Biochemist: The target is a site-specific integrase from Halorubraceae, possibly just one domain: MELEPIDPETALELYIAEKEMELSKSTLRSHRSRLGHFIRWCDERDITNLNELTGRKLQEFRLWRRNDGDLCKVSVKTQIDTLRVFIRWLGPSTL

The starting binder is a nanobody, numbered sequentially: QVQLQESGGGLVQPGGSLRLSCAASGTDIDLLTIGWYRQAPGKERELVASIRLLGGTNYAESVEGRFTISRDNVKNTLYLQMNSLKPEDTAMYYCRDDWNGSWGQGTQVTVSS

Co-folded model of the target and the binder:
């Protein structure tokens, strides 16, 4: 038996719910905002299964996000660092 | 812990309107995936409407176009505006934090002439 692939928005919802016990409300709100941009990007690129993200796709997101938000290098780094935390939390299995 | 308290239920005539409120505490409403469920006597609880973390809304087919879910981040409150009420809408209405599984105690809506 294999688990269904996790769609990006549901994964974010689970992440926020699980991290409520670990992170401050301010941090949760920041993560929601940053990861919300990633969810929007996933929708635009028809990425429906987070298990198949690659380093190349993450670099594509980095470039897209910088231009989308007109972000400086530090802000882009923060976006990517938050995304890495989220992806690490997903792991090979979230169950 | 997230705590939820519903209010705004009551007795209303068919075609009438009610607005339900669900006050949240222990977290901010815009950090939740939260919705309204209802249970008529002898039936299972069913989803009525939900609002996802990022703001997307979903409605049961039986209420779409008549009910509107919304949230107010200042008041930390979820709302359900119920218009064109029918006797079939009679039920106990609950709000629920979908991922943490917290339920309110419920508020009764009765649609009767």
């Amino acid at each position: 038996m294999e688990l269904e692939p996790i769609d990006p928005e549901t994964a974010l919802e689970l992440y926020i719910a699980e991290k409520e016990m670990e992170l401050s409300k301010s941090t949760l709100r920041s993560h929601r905002s940053r990861l919300g941009h990633f969810i929007r990007w996933c929708d635009e690129r028809d990425i429906t299964n987070l298990n198949e993200l690659t380093g190349r796709k993450l670099q594509e997101f980095r470039l897209w996000r910088r231009n989308d938000g007109d972000l400086c290098k530090v802000s882009v780094k923060t976006q990517i660092d938050t995304l890495r935390v989220f992806i690490r939390w997903l792991g090979p299995s979230t169950l | 812990q997230v705590q939820l308290q519903e209010s705004g239920g009551g007795l209303v005539q068919p075609g009438g309107s009610l607005r339900l409120s669900c006050a949240a505490s222990g977290t901010d409403i815009d950090l939740l995936t939260i919705g309204w469920y209802r249970q008529a006597p002898g039936k299972e609880r069913e989803l009525v409407a939900s609002i996802r973390l990022l703001g997307g809304t979903n409605y049961a087919e039986s209420v779409e176009g008549r009910f509107t879910i919304s949230r107010d981040n200042v008041k930390n409150t979820l709302y359900l505006q119920m218009n064109s009420l029918k006797p079939e809408d009679t039920a106990m209405y609950y709000c629920r934090d979908d991922w943490n599984g917290s339920w309110g105690q419920g508020t009764q809506v009765t649609v009767s002439s």

Where do they meet?

Structural biologist: Mainly on the target's helices. One stretch offers acidic E9, E13 and E20, another basic K25, R29 and R32, with hydrophobic L12, I16 and L28 among them. Nothing here is measured: structures and binding effects are all computed. Each step modifies the parent, the best design so far.

Biochemist: In CDR1, L31 rests against the target's L28. True or false: L31I strengthens binding.

Structural biologist: False; predicted binding is far weaker, with no reliable pose. Isoleucine is equally greasy but branches nearer the backbone, so shape probably matters here.

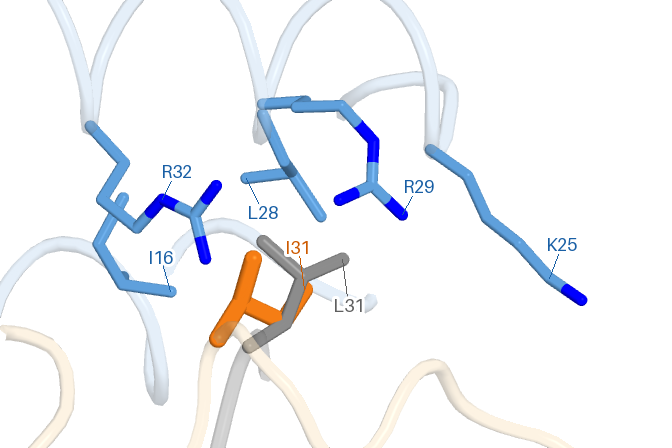
L31I on the parent's pose near target L28, with the old side chain gray, the new orange and target residues blue. These views use one predicted model apiece and draw its polar contacts as dashes; only those that persist from model to model count as bonds in the text.

Biochemist: D30 forms salt bridges with the target's R29 and R32, and CDR2's L53 contacts its L12, E13, I16 and R32. Would D30Y with L53R make the complex more or less stable?

Structural biologist: Much less stable, by prediction, and the pose is uncertain. Losing an acid and adding a base near R32 could both hurt.

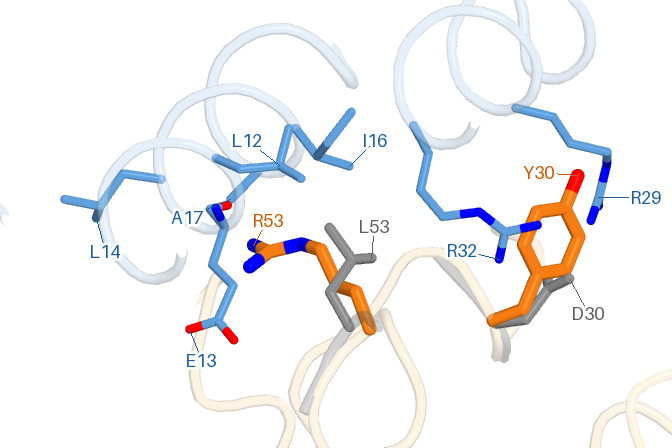
D30Y and L53R on the parent's pose, with target I16, R29 and R32.

Biochemist: G26 in CDR1 only grazes the target's E20 and K25. Your verdict on G26F with L53H?

Structural biologist: Strongly unfavourable in the model, which cannot place the binder confidently. Histidine may suit leucine's hydrophobic patch poorly, but neither replacement is isolated.

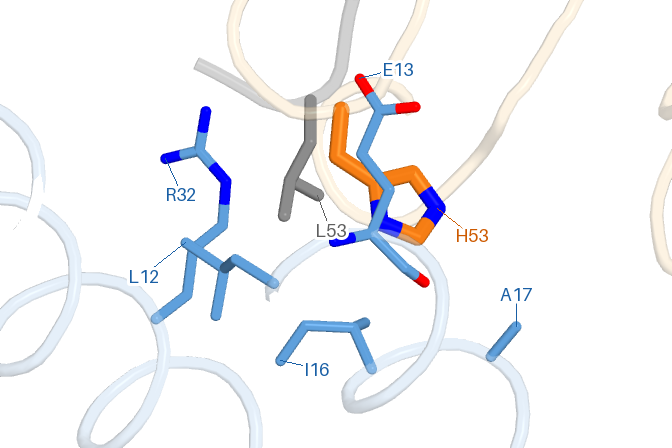
L53H with target L12, E13, I16 and R32.

Biochemist: Say we engineer L53F alone, against that same patch. Gain, loss or no real change?

Structural biologist: A large predicted loss, without a dependable pose. Hydrophobicity alone seems insufficient; the space probably fits leucine better than a ring.

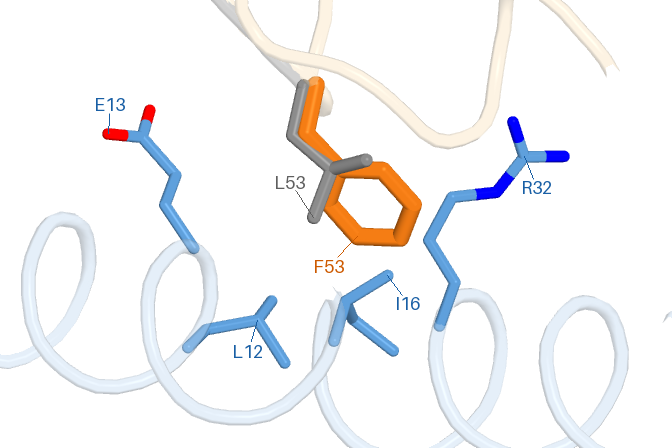
L53F on the parent's pose, among target L12, E13, I16 and R32.

Biochemist: L31 touches the target's L28, while CDR3's N100 just brushes its A17 and E20. Would L31Y with N100D bind differently from the parent?

Structural biologist: Yes, far more weakly in the prediction, with no clear placement. Tyrosine may crowd the site, or aspartate may repel E20.

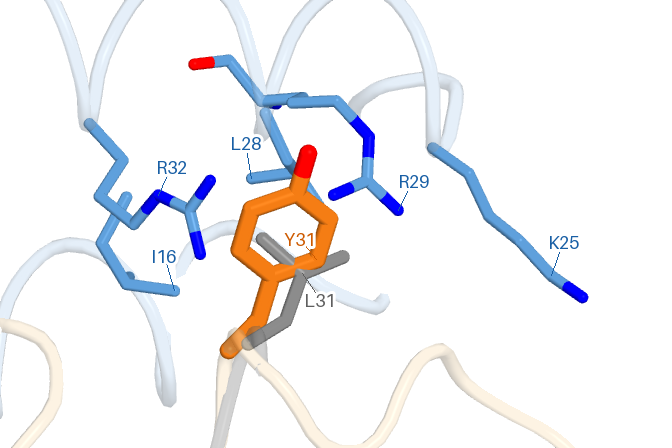
L31Y on the parent's pose, near target I16, L28 and R29.

Biochemist: D30 pairs with the target's two arginines, and CDR1's T33 lies against its E13. True or false: D30M with T33P strengthens binding.

Structural biologist: False; computed binding drops sharply and the pose is unresolved. Methionine cannot form salt bridges and proline constrains the backbone, so either could be responsible.

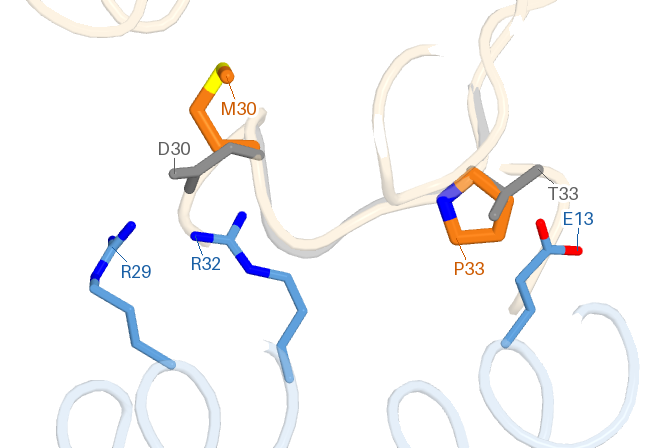
D30M and T33P on the parent's pose, with target E13, R29 and R32.

Biochemist: In CDR1, T27 hydrogen-bonds to the target's E20, and D28 forms salt bridges with its K25 and R29. More or less stable with T27S and D28G?

Structural biologist: Much more stable, the model predicts, so this becomes the parent. S27 keeps the hydrogen bond, G28 hardly reaches K25 or R29, and L31 gains contact with R29. The contacts don't fully explain a gain despite lost salt bridges. Perhaps the smaller residues let the loop settle, but neither can be credited alone.

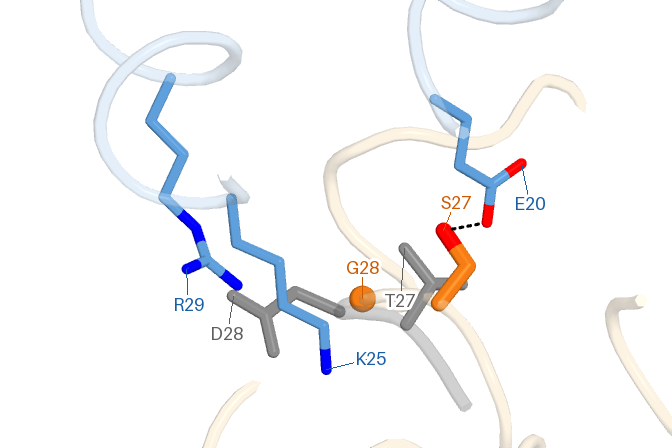
T27S and D28G with target E20, K25 and R29.

Biochemist: Now G28 makes little contact, and L31 nestles among the target's I16, K25, L28 and R29. What verdict for G28Q with L31Y?

Structural biologist: Very unfavourable for predicted binding, with no trustworthy pose. Both add bulk where the loop may have little room.

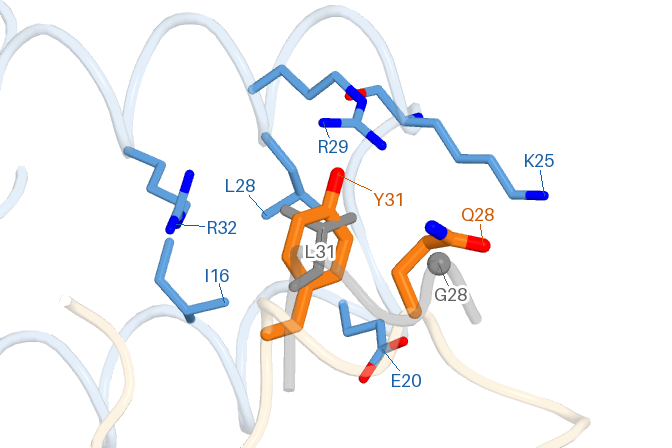
G28Q and L31Y with target I16, K25, L28 and R29.

Biochemist: CDR3's W99 covers the target's T10, E13 and L14 and hydrogen-bonds to E13. Pair W99F with L31I: gain, loss or no change?

Structural biologist: A heavy computed loss, and the placement is doubtful. Phenylalanine lacks tryptophan's hydrogen-bond donor, but L31I was already damaging alone, so W99F's share is unknown.

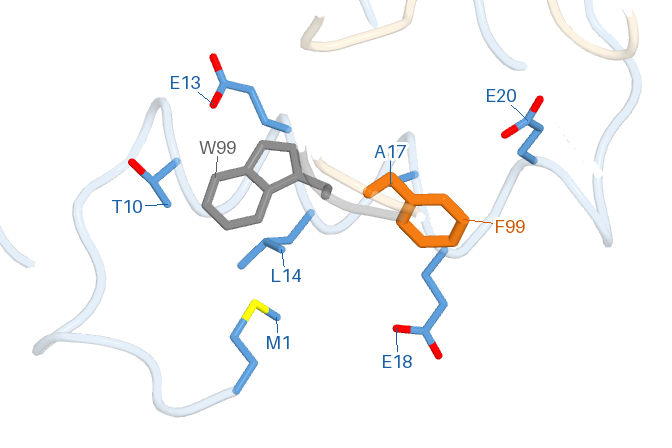
W99F on the parent's pose, near target T10, E13 and L14.

Biochemist: R52 in CDR2 forms salt bridges with the target's E9 and E13 and a hydrogen bond with T10. Would R52K bind any differently?

Structural biologist: Yes, more weakly, the prediction says. K52 scarcely meets either glutamate, and the binder's T33 loses a hydrogen bond to E13. Charge alone seems inadequate; arginine's longer reach and broad tip can engage several partners at once.

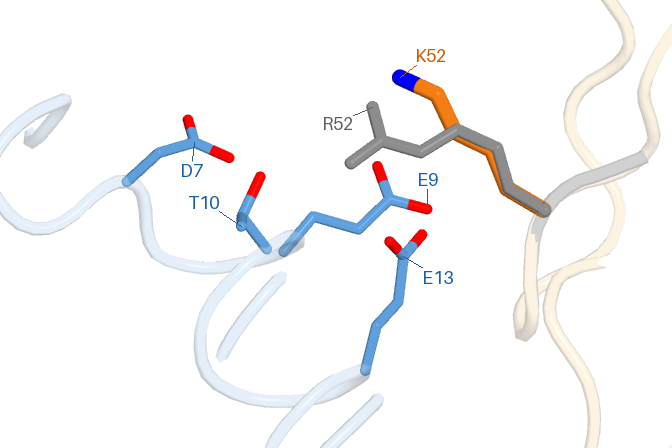
R52K with target D7, E9, T10 and E13.

Biochemist: T33 and R52 both hold the target's E13. True or false: T33K with R52H strengthens binding.

Structural biologist: False; modelled binding is much weaker, and no convincing pose emerges. Histidine is short and mostly neutral, and a lysine nearby apparently cannot compensate, or does harm itself.

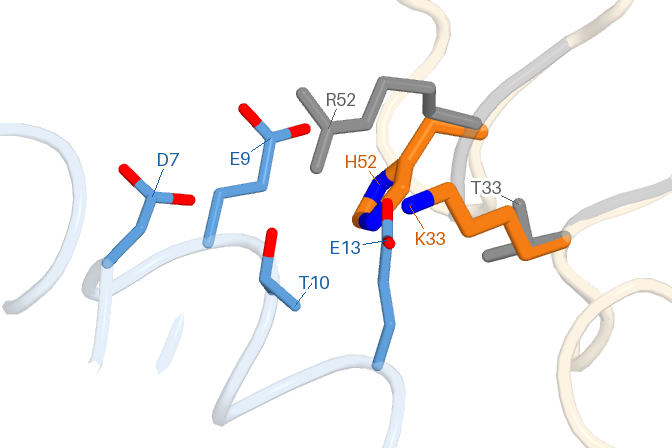
T33K and R52H on the parent's pose, with target E9, T10 and E13.

Biochemist: If R52L replaced that arginine facing the target's E9, T10 and E13, would the complex be more or less stable?

Structural biologist: Far less stable, as computed. The binder adopts a different pose, with L52 against the target's E52. That suggests arginine's polar network helps set the original orientation.

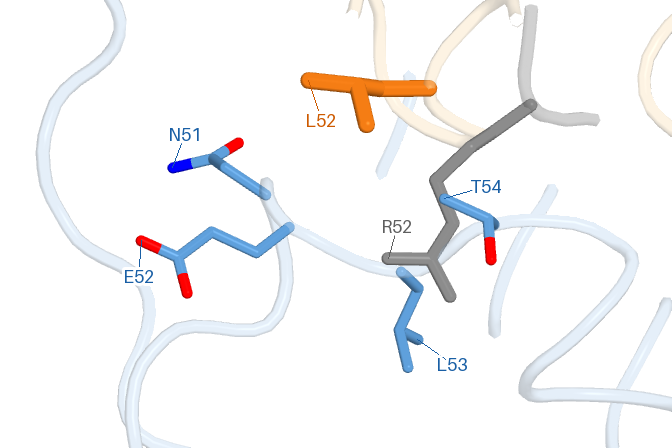
R52L with the parent laid onto the variant's pose, near target N51, E52, L53 and T54.

Biochemist: What verdict for R52Y with L53I, changing both the partner of those glutamates and the leucine on the target's L12 and I16?

Structural biologist: Highly unfavourable by prediction, with an uncertain pose. Tyrosine removes the charge and isoleucine alters the fit; their effects can't be separated.

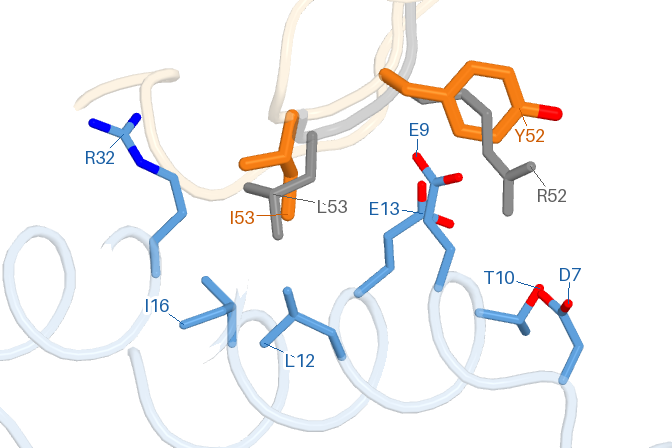
R52Y and L53I on the parent's pose, with target E9, L12, E13 and I16.

Biochemist: N100 is only marginally in contact with the target's A17 and E20. Say we engineer N100R. Gain, loss or no change?

Structural biologist: A predicted gain, and this is the new parent. R100 lies against A17 and forms a salt bridge with E20, while the binder's L53 adds a backbone hydrogen bond to E13. A long, positive side chain probably reaches an acid that asparagine left underused.

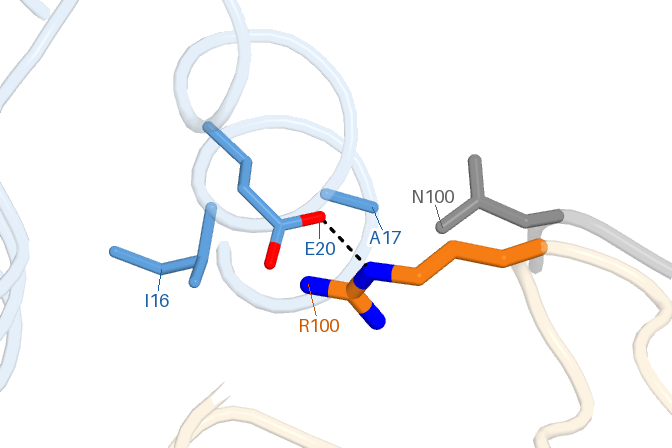
N100R with target I16, A17 and E20.

Biochemist: L31 still sits among the target's I16, K25, L28 and R29. Would L31P bind differently?

Structural biologist: Yes, much more weakly in the model, with no settled pose. Proline is shorter and restricts the loop, again suggesting that this spot needs leucine's shape.

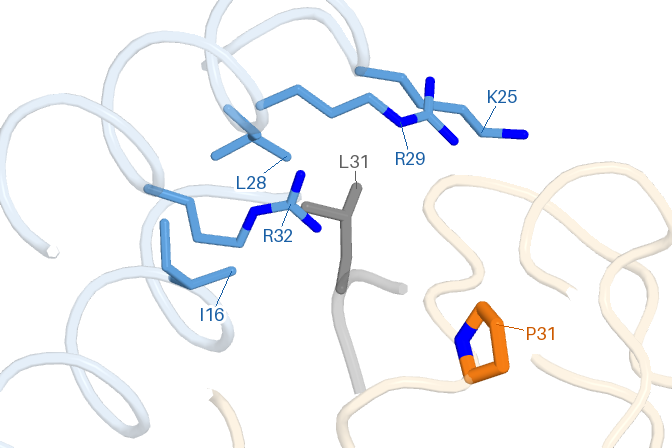
L31P on the parent's pose, among target I16, K25, L28 and R29.

Biochemist: G26 lies at the fringe, by the target's E20 and K25. True or false: G26S strengthens binding.

Structural biologist: False; predicted binding is essentially unchanged, so the parent stays. Serine makes similarly little contact, and so probably has little to offer.

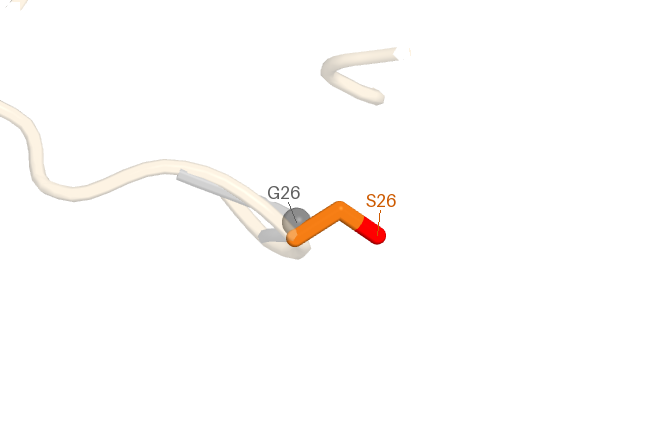
G26S, with no target residue close enough to be drawn.

Biochemist: Which design is best overall?

Structural biologist: The one carrying T27S, D28G and N100R, with a confidently modelled interface and far better predicted binding than the start: QVQLQESGGGLVQPGGSLRLSCAASGSGIDLLTIGWYRQAPGKERELVASIRLLGGTNYAESVEGRFTISRDNVKNTLYLQMNSLKPEDTAMYYCRDDWRGSWGQGTQVTVSS

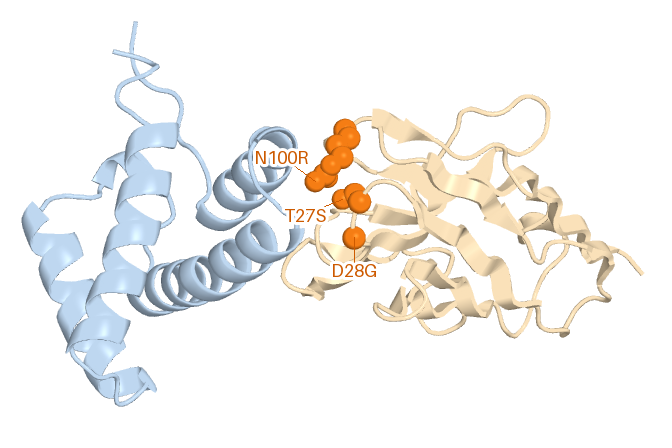
The final complex, target pale blue and binder pale orange, with side chains that differ from the start as orange spheres.

Biochemist: So what does this target want?

Structural biologist: The predictions favour arginines facing its acids: the binder's R52 on D7, E9 and E13, and R100 on E20. They favour leucine at binder positions 31 and 53, fitted around the target's I16, and the small pair S27 and G28 in CDR1.

The binder's D30 meets the target's R29 and R32, T33 and W99 hydrogen-bond to E13, and L54 contacts L12, G36 and I39. Their individual importance is less certain, since the first three changed only in pairs and L54 never changed.

By these predictions, avoid reshaping L31 or L53, even with another hydrophobic residue, and avoid replacing R52, even with lysine. Don't assume every salt bridge must stay, though: the favoured design does without those of D28.